User: How does this starting nanobody sit on the hydrogenase maturation factor HypA from Bacteroidota?

Target: MHEFSLASEVVKIAAEEAAKNNARLVSEIAVEVGDLSGVDTGAFQSAMEILSEGSILDKARLNIIRIKGKGFCQSCNLEFEMDHRIDACPVCNSFPSEIRGGYEFRVVSLTIEEVQDETFMIQKHKRS

Nanobody: QVQLVESGGGLVQAGDSLRLSCAASGRTEGIKFLAWFRQAPGKEREFVAAILWASGKPYYADSVRGRFTISKDNAKNTVNLRMNSLKSEDTAIYYCAAFQPLTDERGNFLGYEEYWGQGTQVTVSS

This is the structural model for those sequences.
């Protein structure tokens, strides 16, 4: 459910931005997802595929950019990678004093193809 | 408005198969897709499988791919989830949900309206 709510919001954001830029189509959408965010990226990818069907994102490639968890141990003055929120400093085995990365979830870019500049007599009639 | 009723849950042994059904009624022509979710005790609700309403194209979570099959019976407006090779980890309340796109009067996408069933318990004993 969480991943479907996230994907629904991403689709909404992407559609709004594409409309503002007069996009004909979206070819790529890039989303940063932190390893500590709790997002199941497989489930998120499935949700994006389902929710994009029949939209301006239908043909878009989803680029999920994984961001490593980063903890800081003040005692050791050491930044270390984290796979889980409970991971400890590799030197002193203390919990990190600060989490410096890994909670990300954000749309970072859209790649679009714009509508031509020419004035067009848009045929609004549905294909009938 | 869409109403969803799940059925087919029960107690089975590991390795068994089970078939869940979700009967949809009301104004179903607006549904884009129907999905199964599950929630184990103490865990968040998670995606299991989905099927596009019009085309019948299925989607699966990695944890169930190859074991579960989702299908739609258009004559009955019923979506089925056949669950094979069940494991104790599959124990959960299974929910059926239908997703209908919302648009404003200008046709702008506003998100999805969600319709949920009450859930059906699946328990897999070892």

Expert: It covers a mostly helical, hydrophobic patch. With each chain numbered sequentially, nanobody F33, F37 and F47 gather around target F4, while Y59 leans on target E49 and I50. In CDR3, F109 meets target V11 and K12, and Y112 rests against target L51 and hydrogen-bonds to its backbone. All structures and binding effects here are computed, with no experimental test.

User: Taking that as the template, what do Y59I, F109G, Y112I and E114R do?

Expert: This variant scores far below the template. It has no reliable pose, but it removes three aromatic rings that touched HypA, a plausible cost that cannot be assigned to one mutation.

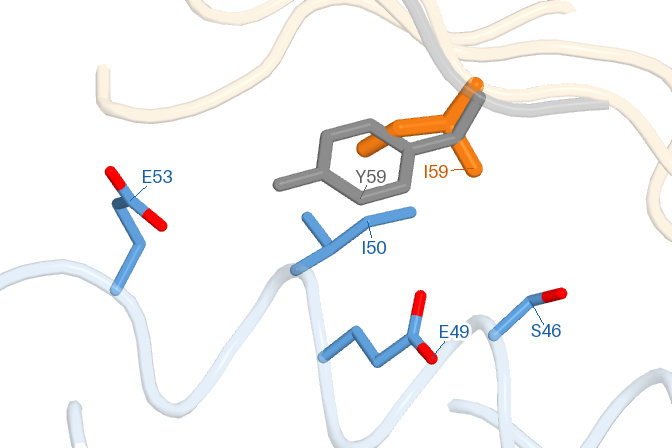
Y59I laid onto the template's pose near target S46, E49, I50 and E53, with the old side chain gray, the new one orange and target residues blue. Dashes in these pictures mark polar contacts in a single prediction; the text goes by what most predictions agree on, which may be fewer bonds.

User: What about F33W, A50P, Y59V and G111K?

Expert: Together they score far below the template. The new contacts are uncertain. Tryptophan may crowd the spot F33 filled against target F4, I50 and L51, and proline may distort CDR2.

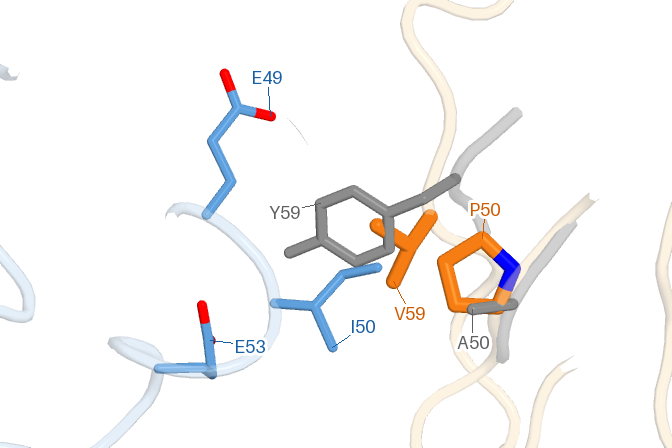
Y59V and A50P laid onto the template's pose beside target E49, I50 and E53.

User: And G30S with F99W?

Expert: This pair scores far above the template and is carried forward. In CDR3, F99 had no consistent contact, whereas W99 lies against target F4 and hydrogen-bonds to target S8. Tryptophan's larger ring and NH suit a hydrophobic spot bordered by a hydroxyl. Nanobody Y112 also gains target S8 and V11, though R45 loses its backbone bond to target M1. Position 30 has no steady partner either way, so W99 is the likelier cause, although it is not tested alone.

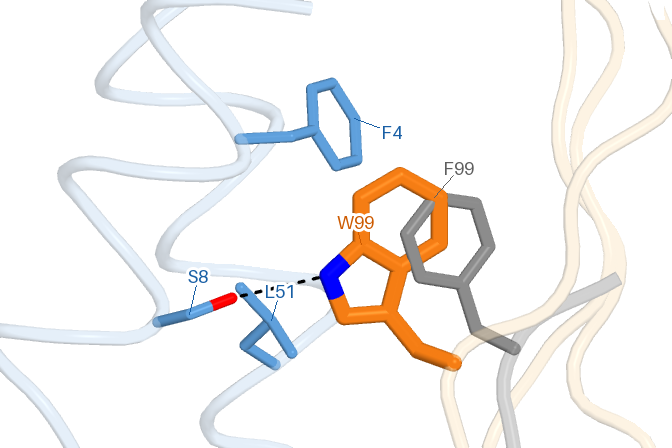
F99W with target F4, S8 and L51.

User: How do A50P, L110V, Y112K and E114Y fare?

Expert: They score far below the new template. No dependable pose emerges. Lysine may be a poor substitute for Y112 beside hydrophobic target V11 and L51, and the glutamate that hydrogen-bonded to target S5 is gone.

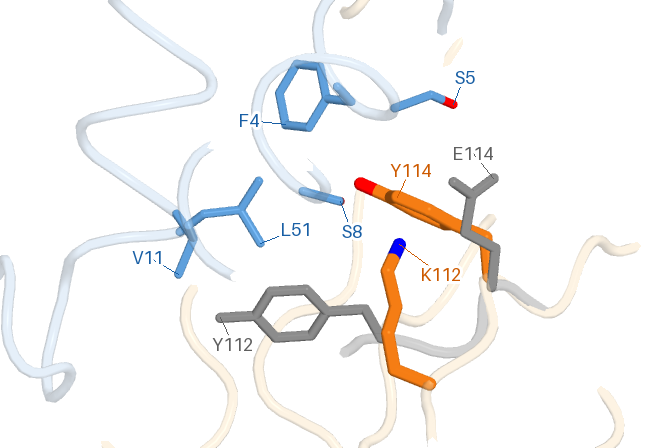
Y112K and E114Y laid onto the template's pose near target F4, S5, S8, V11 and L51.

User: What happens with K32Y, Y59T, L110E and G111N?

Expert: The result scores far below the template. K32 hydrogen-bonded to the target backbone at L51 and E53, and Y59 covered target E49 and I50. Disturbing these could matter, but the variant cannot be placed with confidence.

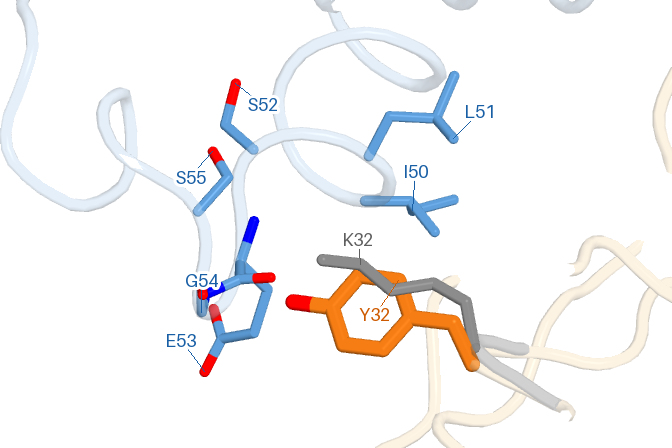
K32Y laid onto the template's pose beside target I50 through S55.

User: What about F33L and N108Q?

Expert: That variant scores below the template. In CDR1, the smaller L33 keeps target I50 and L51 but no longer reaches F4. Nanobody K32 loses target L51, and Y59 loses target E49. Q108 in CDR3 gains a contact with target A19, apparently too little to compensate.

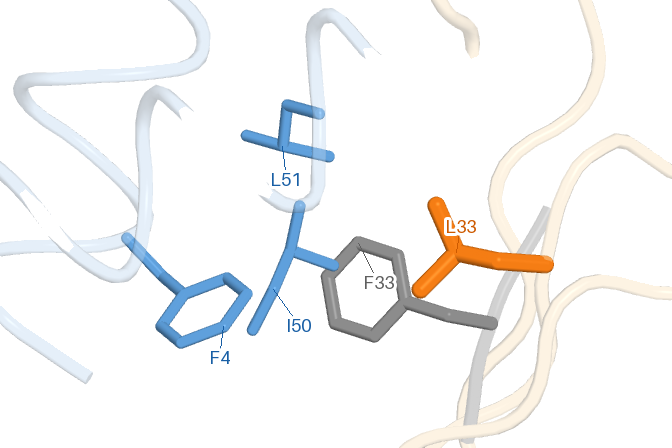
F33L with target F4, I50 and L51.

User: And F33W, Y59H, L110I and Y112M?

Expert: These score far below the template. With the pose unresolved, I can only infer that replacing F33, Y59 and Y112 together spoils the aromatic fit around target I50 and L51.

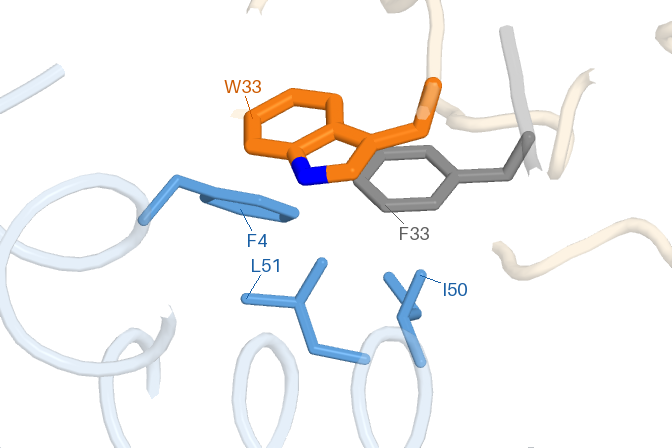
F33W beside target F4, I50 and L51.

User: How about L52A, R106L, G111A and Y112R?

Expert: This set scores far below the template too. Its placement is uncertain, but alanine shortens the CDR2 side chain that met target E53, and arginine brings charge to a position that faced nonpolar target V11 and L51.

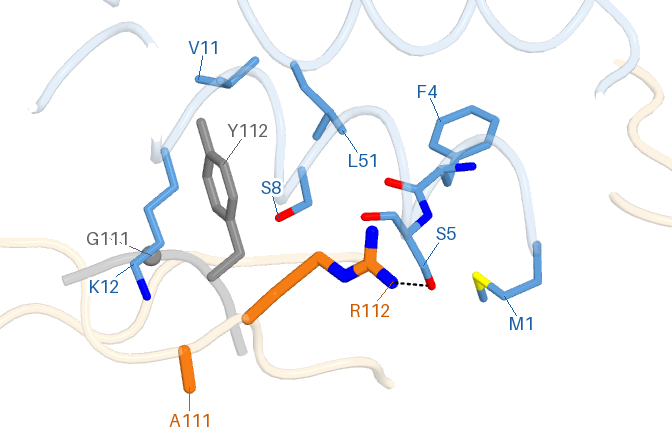
Y112R and G111A near target residues including S8, V11, K12 and L51.

User: What do F33L, W53L, P101E and N108Q give?

Expert: The variant scores above the template and replaces it. Of F33's partners, L33 keeps only target I50, while Q108 reaches target A19. Elsewhere in CDR3, F109 gains target S55, L110 gains target E16, and E114 hydrogen-bonds to target S8.

F33L and N108Q alone score below the same template, so the difference lies with W53L, P101E or both. Neither position contacts HypA steadily before or after, which suggests an indirect effect, perhaps on loop shape.

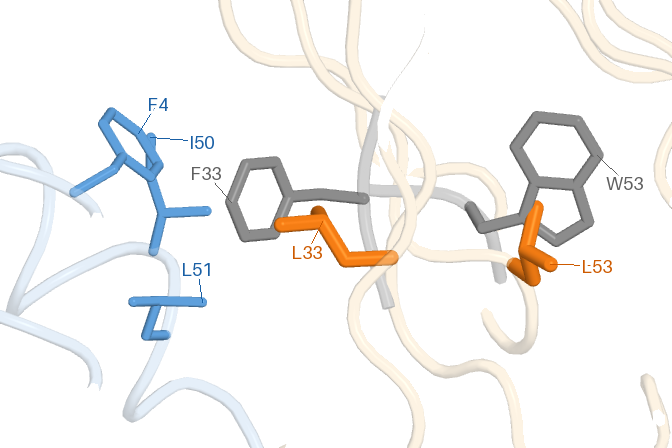
F33L and W53L with target F4, I50 and L51.

User: What comes of L52W, L110I, G111L and Y112E?

Expert: They score far below the updated template. No trustworthy pose is found. G111 only grazed target V11, K12 and A15, yet leucine may not fit there, and glutamate seems ill suited to Y112's hydrophobic surroundings.

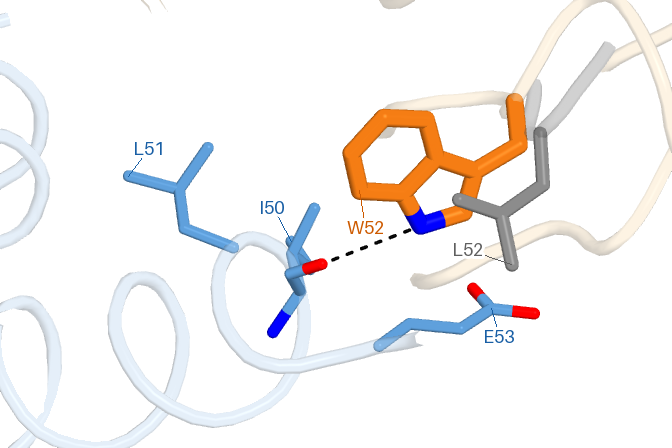
L52W near target I50, L51 and E53.

User: And W99S with L110M?

Expert: The pair scores far below the template. Its contacts cannot be assigned, but serine is probably too small to span target F4, L51 and S8 as W99 did. Changing L110, which lay against target E16, may contribute.

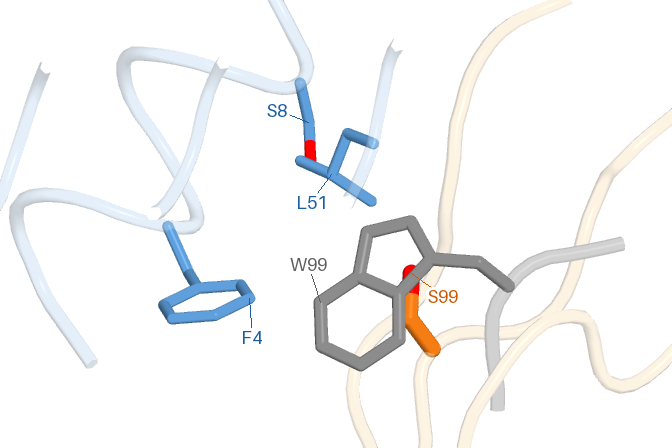
W99S with target F4, S8 and L51.

User: What about L33Y, D104T, G111M and Y112G?

Expert: This combination scores far below the template. It finds no convincing position on HypA. Glycine removes the ring that covered target V11 and L51 and may loosen CDR3, while methionine adds bulk next door.

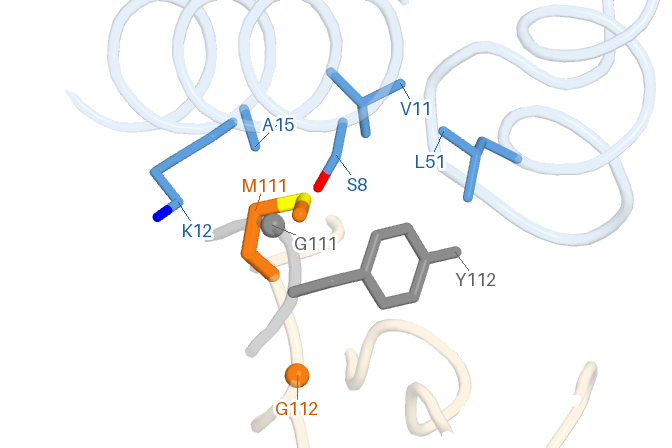
G111M and Y112G near target S8, V11, K12, A15 and L51.

User: How do L33H, L52N, Y59F and Y112L compare?

Expert: They score far below the template. H33 and N52 gain hydrogen bonds to the target backbone at I50 and E53, respectively, and F59 keeps target I50. L112 still touches target V11 and L51 but lacks tyrosine's backbone bond. The bonds from K32 to target E53 and from W99 to target S8 also vanish. New hydrogen bonds, it seems, need not repay those lost.

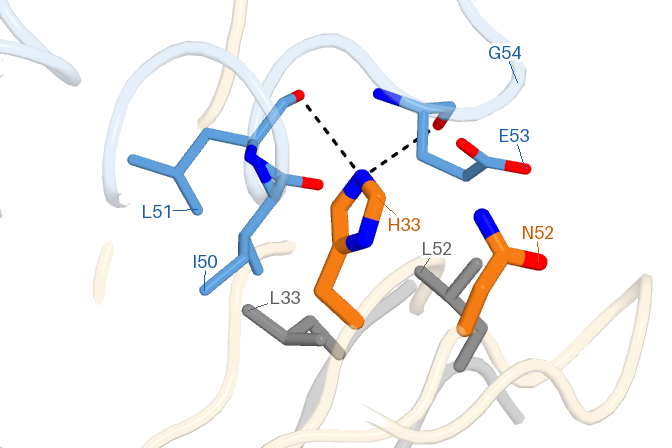
L33H and L52N with target I50, L51, E53 and G54.

User: What about K32A and S55T in the nanobody?

Expert: This variant scores about level with the template, which is retained. A32 gives up lysine's hydrogen bond to the backbone of target E53, and CDR2 position 55 has no regular partner in either form. That bond therefore looks dispensable.

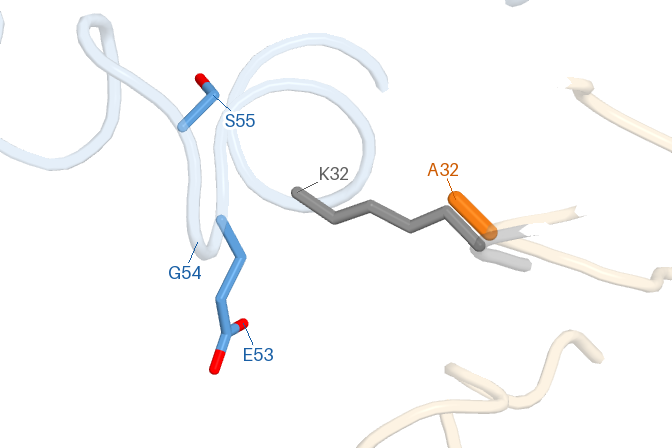
K32A beside target E53, G54 and S55.

User: And K32G with L110F?

Expert: Here the variant scores far below the template. G32 loses the same bond, but the alanine result argues against that as the cause. F110 still meets target E16, while Q108 loses target A19 and E114 loses its bond to target S8. Glycine may make CDR1 too flexible, or the bulkier ring may shift CDR3.

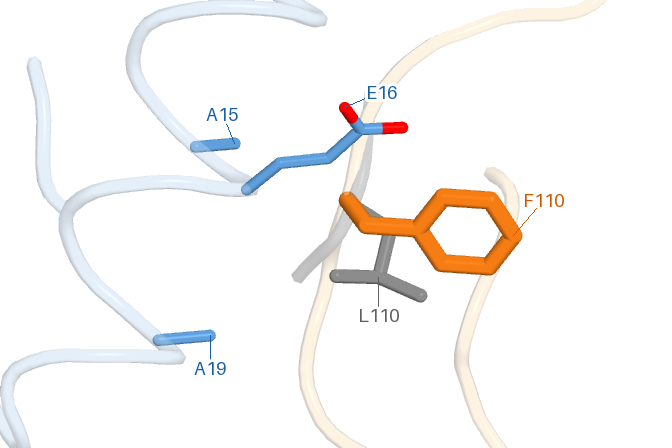
L110F with target A15, E16 and A19.

User: What do R106F and Y112S do?

Expert: They score far below the template. F106 loses arginine's hydrogen bond to target N22. S112 gives up target V11 and L51 and merely brushes S8, suggesting that a hydroxyl is little use without the ring's reach. The W99 bond to target S8 also goes, along with CDR3 contacts to target E16 and A19.

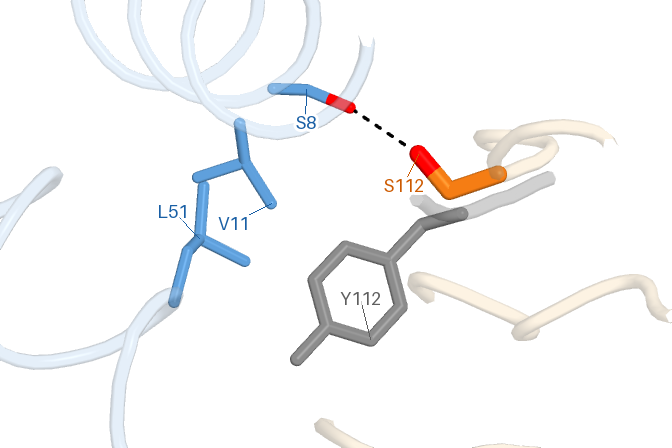
Y112S with target S8, V11 and L51.

User: How about Y59M, L110E, Y112V and E114S?

Expert: This variant scores far below the template. Its pose is unreliable, but E110 could repel target E16, and valine cannot reproduce Y112's side-chain hydrogen bond to target L51.

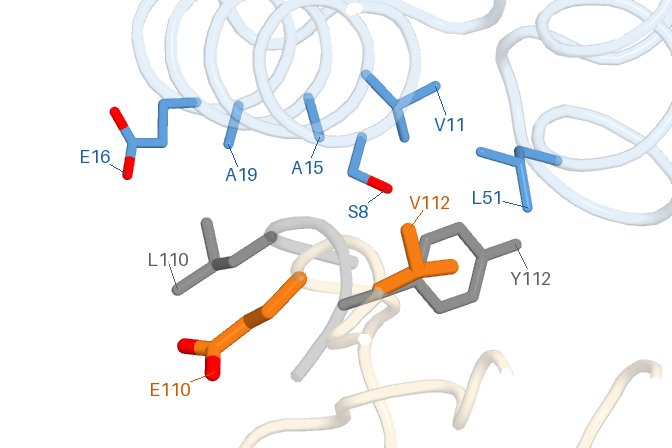
Y112V and L110E near target S8, V11, A15, E16, A19 and L51.

User: Which design is best overall?

Expert: The one combining G30S and F99W with F33L, W53L, P101E and N108Q. It scores far above the start, and its interface is predicted with moderate confidence.

Sequence: QVQLVESGGGLVQAGDSLRLSCAASGRTESIKLLAWFRQAPGKEREFVAAILLASGKPYYADSVRGRFTISKDNAKNTVNLRMNSLKSEDTAIYYCAAWQELTDERGQFLGYEEYWGQGTQVTVSS

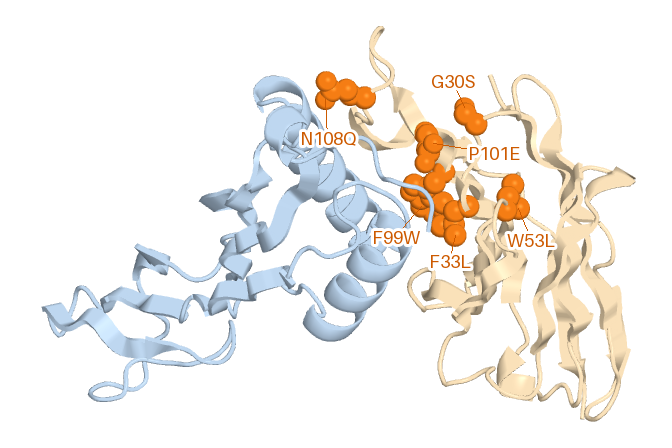
The whole complex, with HypA pale blue, the nanobody pale orange and side chains changed from the start as orange spheres.

User: What does this target want from a binder?

Expert: The predictions favor aromatics that both cover hydrophobic surface and make a hydrogen bond. W99 lies on target F4 and L51 and bonds to S8, while Y112 lies on target V11 and L51 and bonds to the L51 backbone. Around them, framework F37 and F47 cover target F4, and L33 and Y59 cover target I50.

Along the target helix, the favored design sets Q108, F109 and L110 against target V11, A15, E16 and A19. Charged side chains find polar partners: E114 with target S8, R106 with target N22, and K57 in a salt bridge with target E53. Position 32 appears to tolerate alanine.

The predictions disfavor shrinking W99, replacing Y112 or enlarging G111. Every variant doing so scores far below its template, though each also carries other mutations, so the individual costs remain inferences.